Biochemist: A lone proline sits just past a run of glutamates in this site on an RNA polymerase sigma factor 70 region 4 type 2 domain-containing protein from Thermosediminibacteraceae.

The target sequence is: MLRTLRPIVKRIEYYLFNYPTLKEEIAKAKEDIFSLKGYWPDRPPGKNLSNPTERAVTLYESKYSEAEKWLECIDRALRIVEEEDPSKKRLAELRYIEGKKIEEIAGELHIDLTTCWRWRDEFLTLVALLAVEERLISIERRQET

The starting minibinder, 66 residues long, is: QDHDARGKAREELMRIKERVEERLEDSGDPEVVKQFLEELLPYLRQMIRRLARRRDEDEDEDEDEE

In silico complex, binder last:
């Protein structure tokens, strides 16, 4: 694994291991905003926040905007590695969505253990790259204090 | 076609590579970010190259070129 990734690996894996839960939370929050209001006000964005729909959207963004961007980076990474090799996507899913250990995954995918660790590292590296491009990471060792 | 999805993924990575190269030349990014991006370029080139080739089962079939 790249040494520059070490400070952010735990952060990336947090979003990966919690990917299904966060997806559900975000989907429910979006649903609640639209269901609770029951209508689409036809107005330009950026106006005074006295509008309840605008306040709900602003609150959603403050709470979920970063997480949603992380999940988008993960989705893009999954799609990219799938186009390289469907087994690379399968590995990420088995590891982070189904919670299997790398040794189990190597057996299930019929690849050696070293290749499994390398593919995991490559996937984490790709997620980190996408996150830097989205400015989710300043890659500073003290930014998370 | 499936080739459109691989082509789109490759184009996405090529745009990222261009932005990374520009950031390394002109950006005021912290040195750790620059080192990170420099270390990623070979990996990024490998991914782009793999996506440019059709997912070729003959080259992925565990048979090494000997």
């Amino acid at each position: 694994m790249l040494r520059t990734l070490r400070p952010i690996v735990k952060r990336i894996e947090y979003y990966l291991f919690n990917y299904p839960t966060l997806k559900e939370e975000i989907a429910k929050a979006k649903e609640d905003i639209f269901s609770l209001k029951g209508y689409w006000p036809d107005r330009p964005p950026g106006k005074n926040l006295s509008n309840p729909t605008e306040r709900a959207v602003t609150l959603y963004e403050s709470k979920y905007s970063e997480a949603e961007k992380w999940l988008e980076c993960i989705d893009r990474a999954l799609r990219i590695v799938e186009e390289e090799d469907p087994s690379k996507k399968r590995l990420a899913e088995l590891r982070y969505i189904e919670g299997k250990k790398i040794e189990e995954i190597a057996g299930e995918l019929h690849i050696d253990l070293t290749t499994c660790w390398r593919w995991r590292d490559e996937f984490l590296t790709l997620v980190a790259l996408l996150a830097v491009e989205e400015r989710l990471i300043s890659i500073e060792r003290r930014q998370e204090t | 076609q499936d080739h459109d999805a691989r082509g789109k993924a490759r184009e996405e990575l090529m745009r990222i590579k261009e932005r990374v190269e520009e950031r390394l030349e002109d950006s005021g990014d912290p040195e750790v970010v620059k080192q990170f991006l420099e270390e990623l370029l070979p990996y990024l080139r490998q991914m782009i190259r793999r996506l440019a080739r059709r997912r070729d089962e003959d080259e992925d079939e565990d048979e090494d070129e000997e």

Structural biologist: All the structures and outcomes we discuss are predicted, and none is measured. Each mutant is compared with the reference, meaning the best design so far.

Biochemist: What does Glu12Ile, in the binder's first helix, do?

Structural biologist: It ranks worse. Glu12 forms salt bridges with target Arg76 and Arg79, whereas isoleucine only grazes Arg76. A hydrocarbon side chain cannot pair with those positive charges, which probably explains the loss.

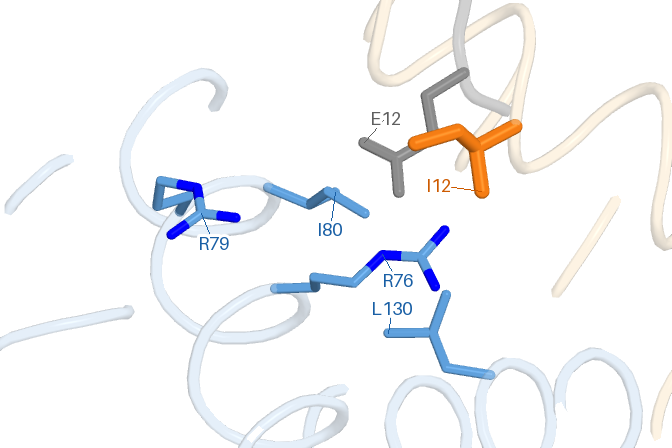
Glu12Ile near target Arg76 and Arg79, with the old side chain gray, the new one orange and target residues blue. Each close-up shows one of several predicted models, with close polar atoms joined by dashes; some don't hold up in repeat predictions, and the text doesn't count them.

Biochemist: And Arg23Ala+Tyr43Leu, one replacement in each helix?

Structural biologist: Predicted affinity is lower. Alanine gives up Arg23's faint contact with target Val132 and Glu133. Leucine still lies against target Glu122 and Thr125, but lacks tyrosine's hydrogen bond to the Glu122 backbone. Binder Arg6 and Val33 also lose packing. Either replacement could be responsible.

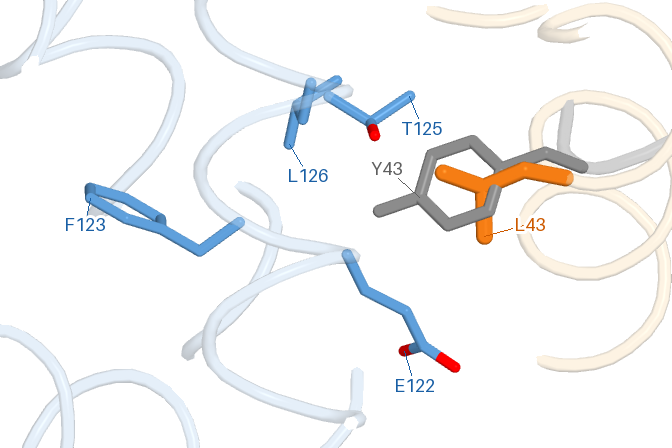
Tyr43Leu with target Glu122, Thr125 and Leu126.

Biochemist: How about Met47Gln, in the second helix?

Structural biologist: That underperforms in silico. Met47 rests against target Glu84 and Leu126. The mutant has no reliable modelled placement, so its contacts are unknown, but a polar amide may be a poor neighbour for that leucine.

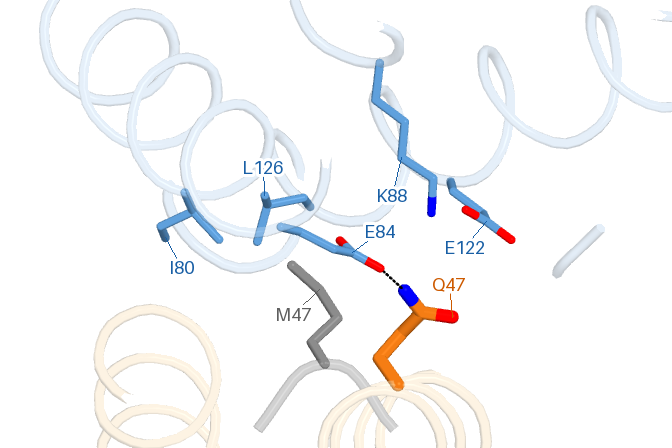
Met47Gln with target Ile80, Glu84 and Leu126.

Biochemist: What about Phe36His+Arg50Lys, in the same helix?

Structural biologist: The pair ranks worse. Phe36 fits a largely hydrophobic target patch that includes Leu5, Leu129, Val132 and Ile139, while histidine reaches only Leu5 and Ile8. Lys50 keeps arginine's salt bridge to target Glu84. I suspect the more polar histidine, though its effect is not isolated.

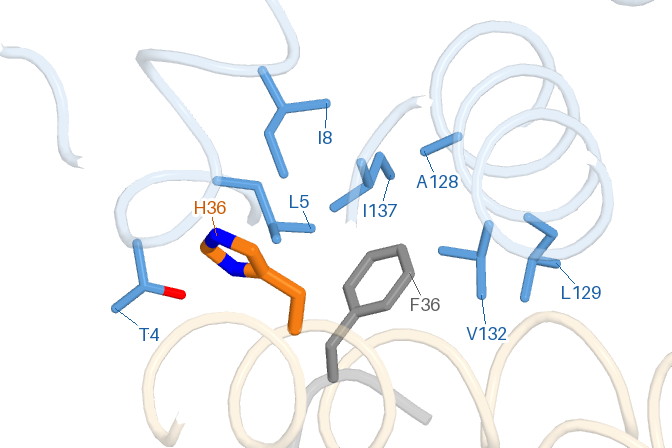
Phe36His with target Leu5, Ile8, Leu129 and Val132.

Biochemist: And Phe36Tyr+Leu51Asn?

Structural biologist: Predicted affinity is far lower, and the binder's placement is uncertain. Tyrosine adds a hydroxyl to the ring facing that hydrophobic patch, while asparagine replaces a leucine lying against target Glu83 and Glu84. Burying polar groups without partners is costly, so both could contribute.

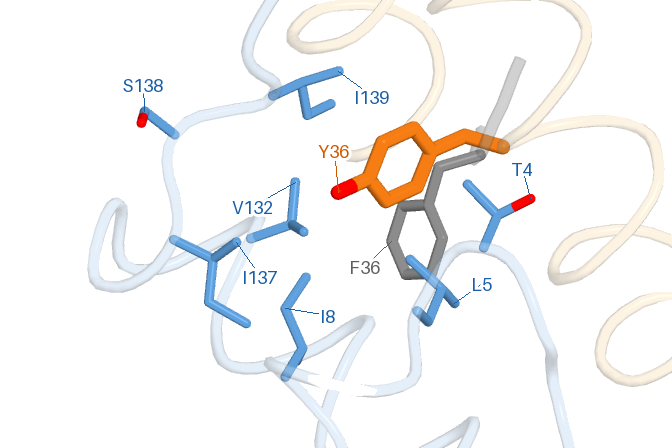
Phe36Tyr with target Thr4, Leu5, Val132 and Ile139.

Biochemist: How does Arg6Lys+Arg45Gln fare?

Structural biologist: It underperforms in silico. Arg6, in the first helix, leans on target Glu83 and hydrogen-bonds to its backbone, while Arg45, in the second, has no lasting target contact. The shorter lysine might miss that bond, but there is no dependable structure of this mutant to show it.

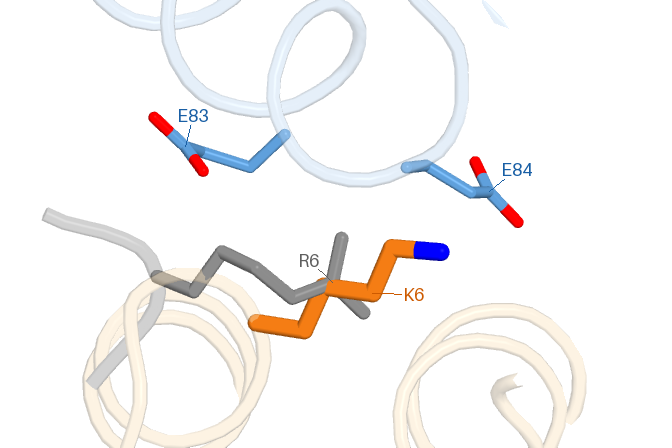
Arg6Lys with target Glu83 and Glu84.

Biochemist: What happens with Leu51Phe, late in the second helix?

Structural biologist: It ranks worse. Phenylalanine still meets target Glu83 and Glu84, but the binder shifts. Its Val20 and Arg23 gain packing, while Arg6 loses its hold on target Glu83 and Glu12 loses its salt bridge to target Arg79. The larger ring seems to fit only at the expense of contacts elsewhere.

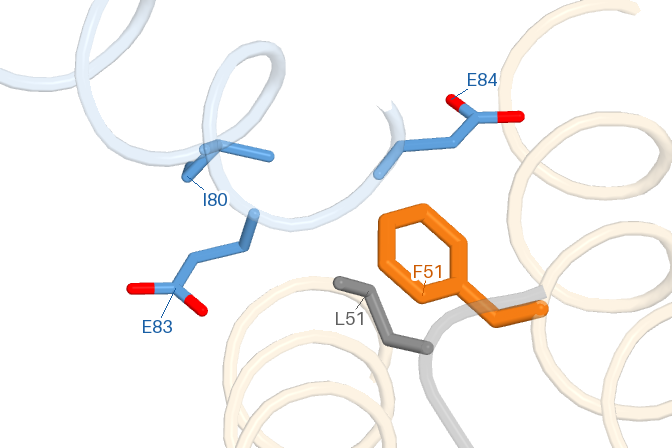
Leu51Phe with target Ile80, Glu83 and Glu84.

Biochemist: And Glu12Leu?

Structural biologist: Predicted affinity is lower. Leucine merely brushes target Arg76, Ile80 and Leu130, and the salt bridges are gone. With both isoleucine and leucine falling short, the negative charge is probably what matters here.

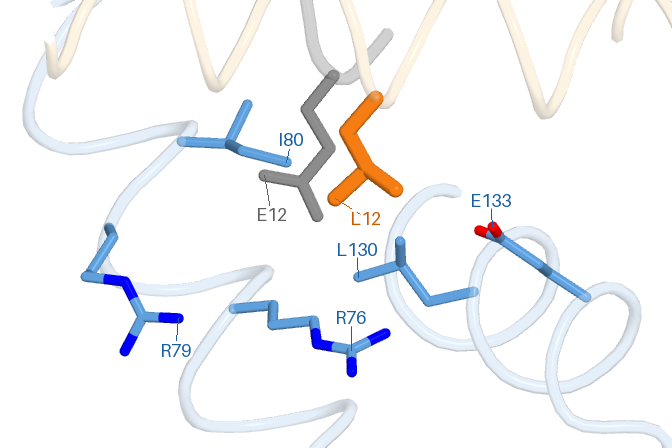
Glu12Leu with target Arg76, Arg79, Ile80 and Leu130.

Biochemist: What does Arg55Pro do, in the loop after the second helix?

Structural biologist: It ranks about the same, so it is not adopted. Arg55 touches target Pro86, and the new proline makes no persistent contact, suggesting that this interaction adds little.

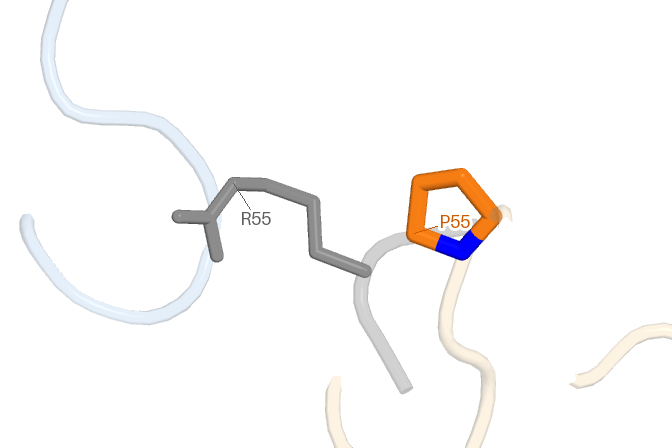
Arg55Pro, with the old binder overlaid on the new pose and no target residue near enough to draw.

Biochemist: How about Arg6Met+Glu39Ile?

Structural biologist: That ranks far worse, with no trustworthy bound arrangement. Arg6 hydrogen-bonds to the backbone of target Glu83, and Glu39, in the second helix, to target Thr4. Neither nonpolar side chain can reproduce those bonds. That is a plausible cause, but I cannot divide the loss between them.

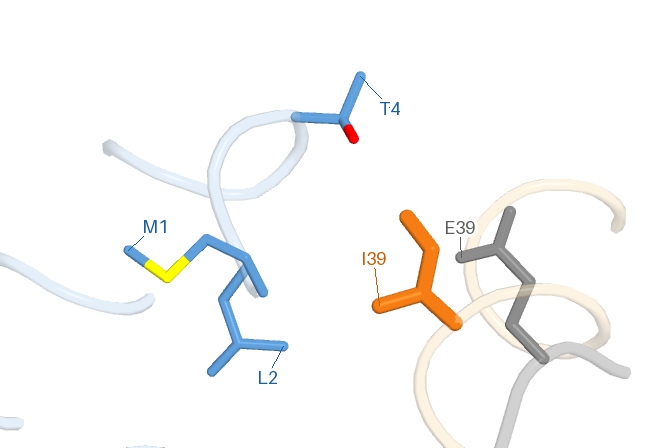
Glu39Ile with target Met1, Leu2 and Thr4.

Biochemist: And Tyr43Phe?

Structural biologist: It outperforms the starting design in silico and becomes the reference. Removing the hydroxyl costs the hydrogen bond to target Glu122, but the ring stays against Glu122 and Thr125 and now reaches Leu126. Hydrophobic packing appears to be worth more here than that bond. The earlier leucine also gave up the bond, but without gaining this contact.

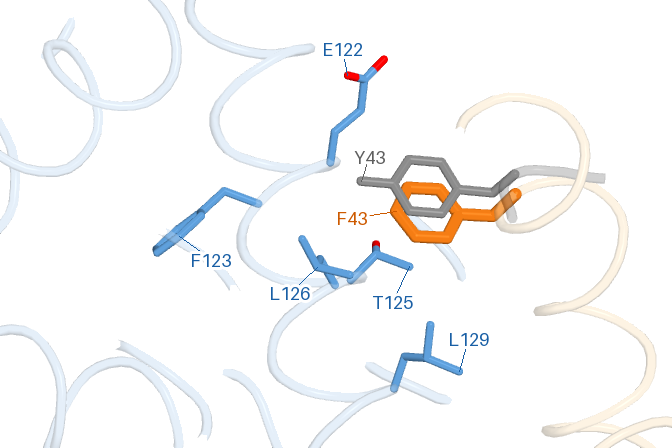
Tyr43Phe with target Glu122, Thr125, Leu126 and Leu129.

Biochemist: With Phe43 in place, what does Phe36Leu+Met47Leu do?

Structural biologist: Predicted affinity is higher, and both replacements join the reference. Leu36 keeps the ring's contacts with target Thr4 and Leu5 and trades Val132 for Ile8. Leu47 meets target Leu126 as methionine does, while binder Ile16 loses target Leu129. These contacts do not clearly explain the gain, and neither replacement can take the credit alone. Unlike the earlier replacements at these positions, both are wholly nonpolar.

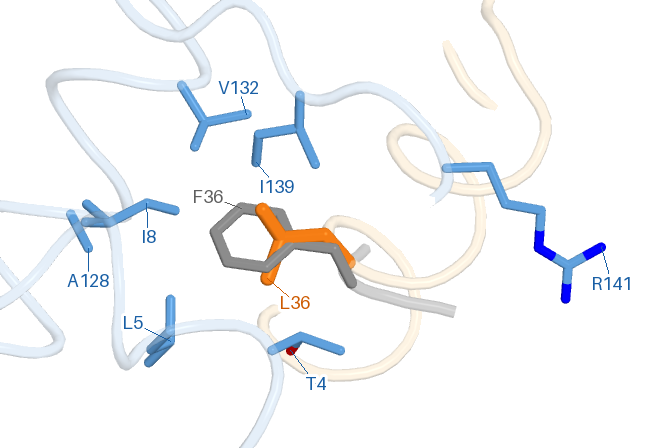
Phe36Leu with target Thr4, Leu5, Ile8 and Val132.

Biochemist: What about Arg23Met?

Structural biologist: It underperforms in silico. In this reference, Arg23 hydrogen-bonds to the backbone of target Val132 and lies along Arg135, despite their like charges. Methionine only skims that area, and binder Arg6 and Glu39 lose packing too. Arginine's contacts apparently outweigh the repulsion.

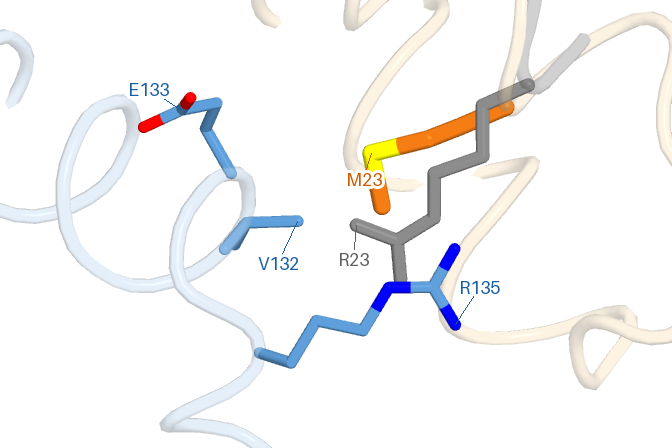
Arg23Met with target Val132, Glu133 and Arg135.

Biochemist: And Leu44Ile+Leu47Val, in the second helix?

Structural biologist: The ranking is essentially unchanged, and the reference stays. Ile44 retains leucine's contact with target Leu129. The shorter Val47 leaves target Leu126 and only grazes Ile80 and Glu84, while binder Ile16 regains target Leu129. The loss and the gain may cancel.

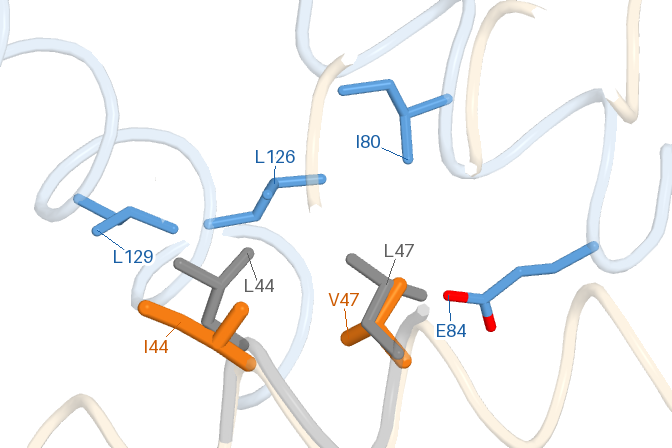
Leu44Ile+Leu47Val with target Ile80, Glu84, Leu126 and Leu129.

Biochemist: How does Ile16Val+Glu39Asp compare?

Structural biologist: Predicted affinity is about level, so neither is kept. Val16, in the first helix, touches target Glu133 as isoleucine does. Asp39 stays against target Leu2 but loses the hydrogen bond to Thr4. Binder Arg23 gains one to the backbone of target Glu133, which may compensate.

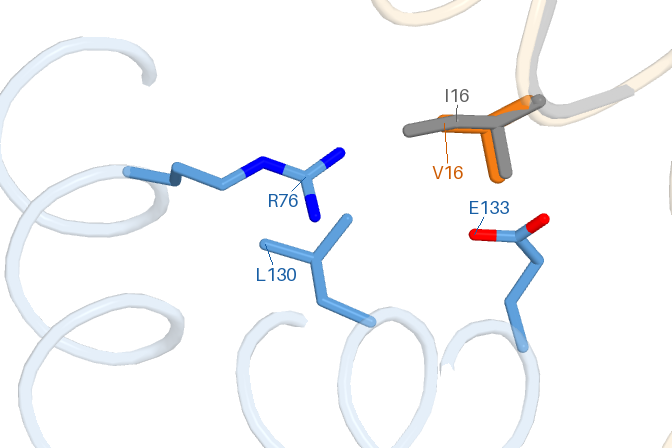
Ile16Val with target Arg76, Leu130 and Glu133.

Biochemist: And Ile16Val alone?

Structural biologist: It also ranks about the same and is not carried forward. The contact with target Glu133 persists, although binder Glu39 slips off target Leu2. Isoleucine's extra carbon seems to matter little.

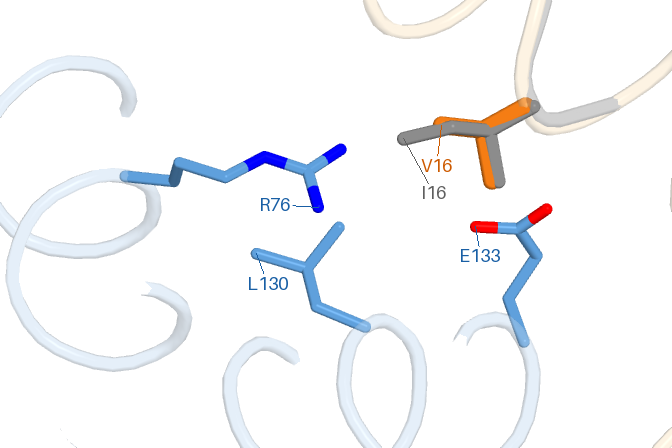
Ile16Val alone, with target Arg76, Leu130 and Glu133.

Biochemist: Which design is best overall?

Structural biologist: The one carrying Phe36Leu+Tyr43Phe+Met47Leu. It ranks far better than the start, and its interface is predicted with confidence.

Its sequence is: QDHDARGKAREELMRIKERVEERLEDSGDPEVVKQLLEELLPFLRQLIRRLARRRDEDEDEDEDEE

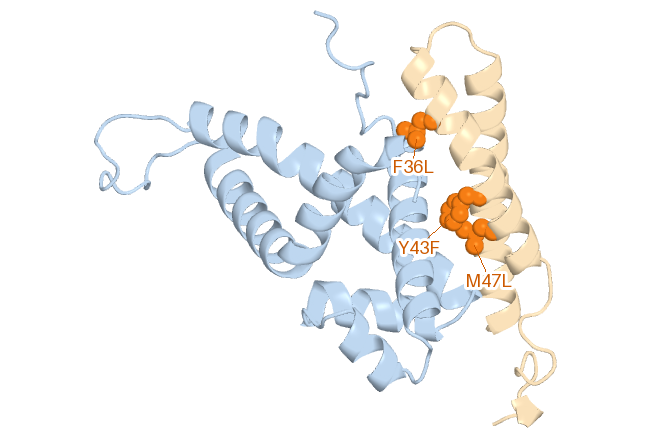
The whole final complex, with the target pale blue, the binder pale orange and its Leu36, Phe43 and Leu47 side chains as orange spheres.

Biochemist: So what does this target want from a binder?

Structural biologist: The predictions favor a nonpolar stripe along the binder's second helix. Leu36 and Leu40 cover target Leu5, Leu40 and Leu44 meet target Leu129, and Phe43 and Leu47 cover target Leu126. At binder position 43, an aromatic ring without a hydroxyl does best among those tried.

Around that stripe they favor charged side chains with partners: Glu12 for target Arg76, and Arg23 and probably Arg6 for the target backbone at Val132 and Glu83, respectively. Binder Arg19 and Arg50 form salt bridges with target glutamates, and Glu39 hydrogen-bonds to target Thr4, though none of these is tested alone. Valine at binder position 16 and proline at 55 are tolerated.

The predictions argue against hydrophobic replacements at binder positions 12 and 23, glutamine at 47 and a bulky ring at 51. More tentatively, since the evidence comes from paired replacements, they also disfavor polar rings at 36 and making both 6 and 39 nonpolar.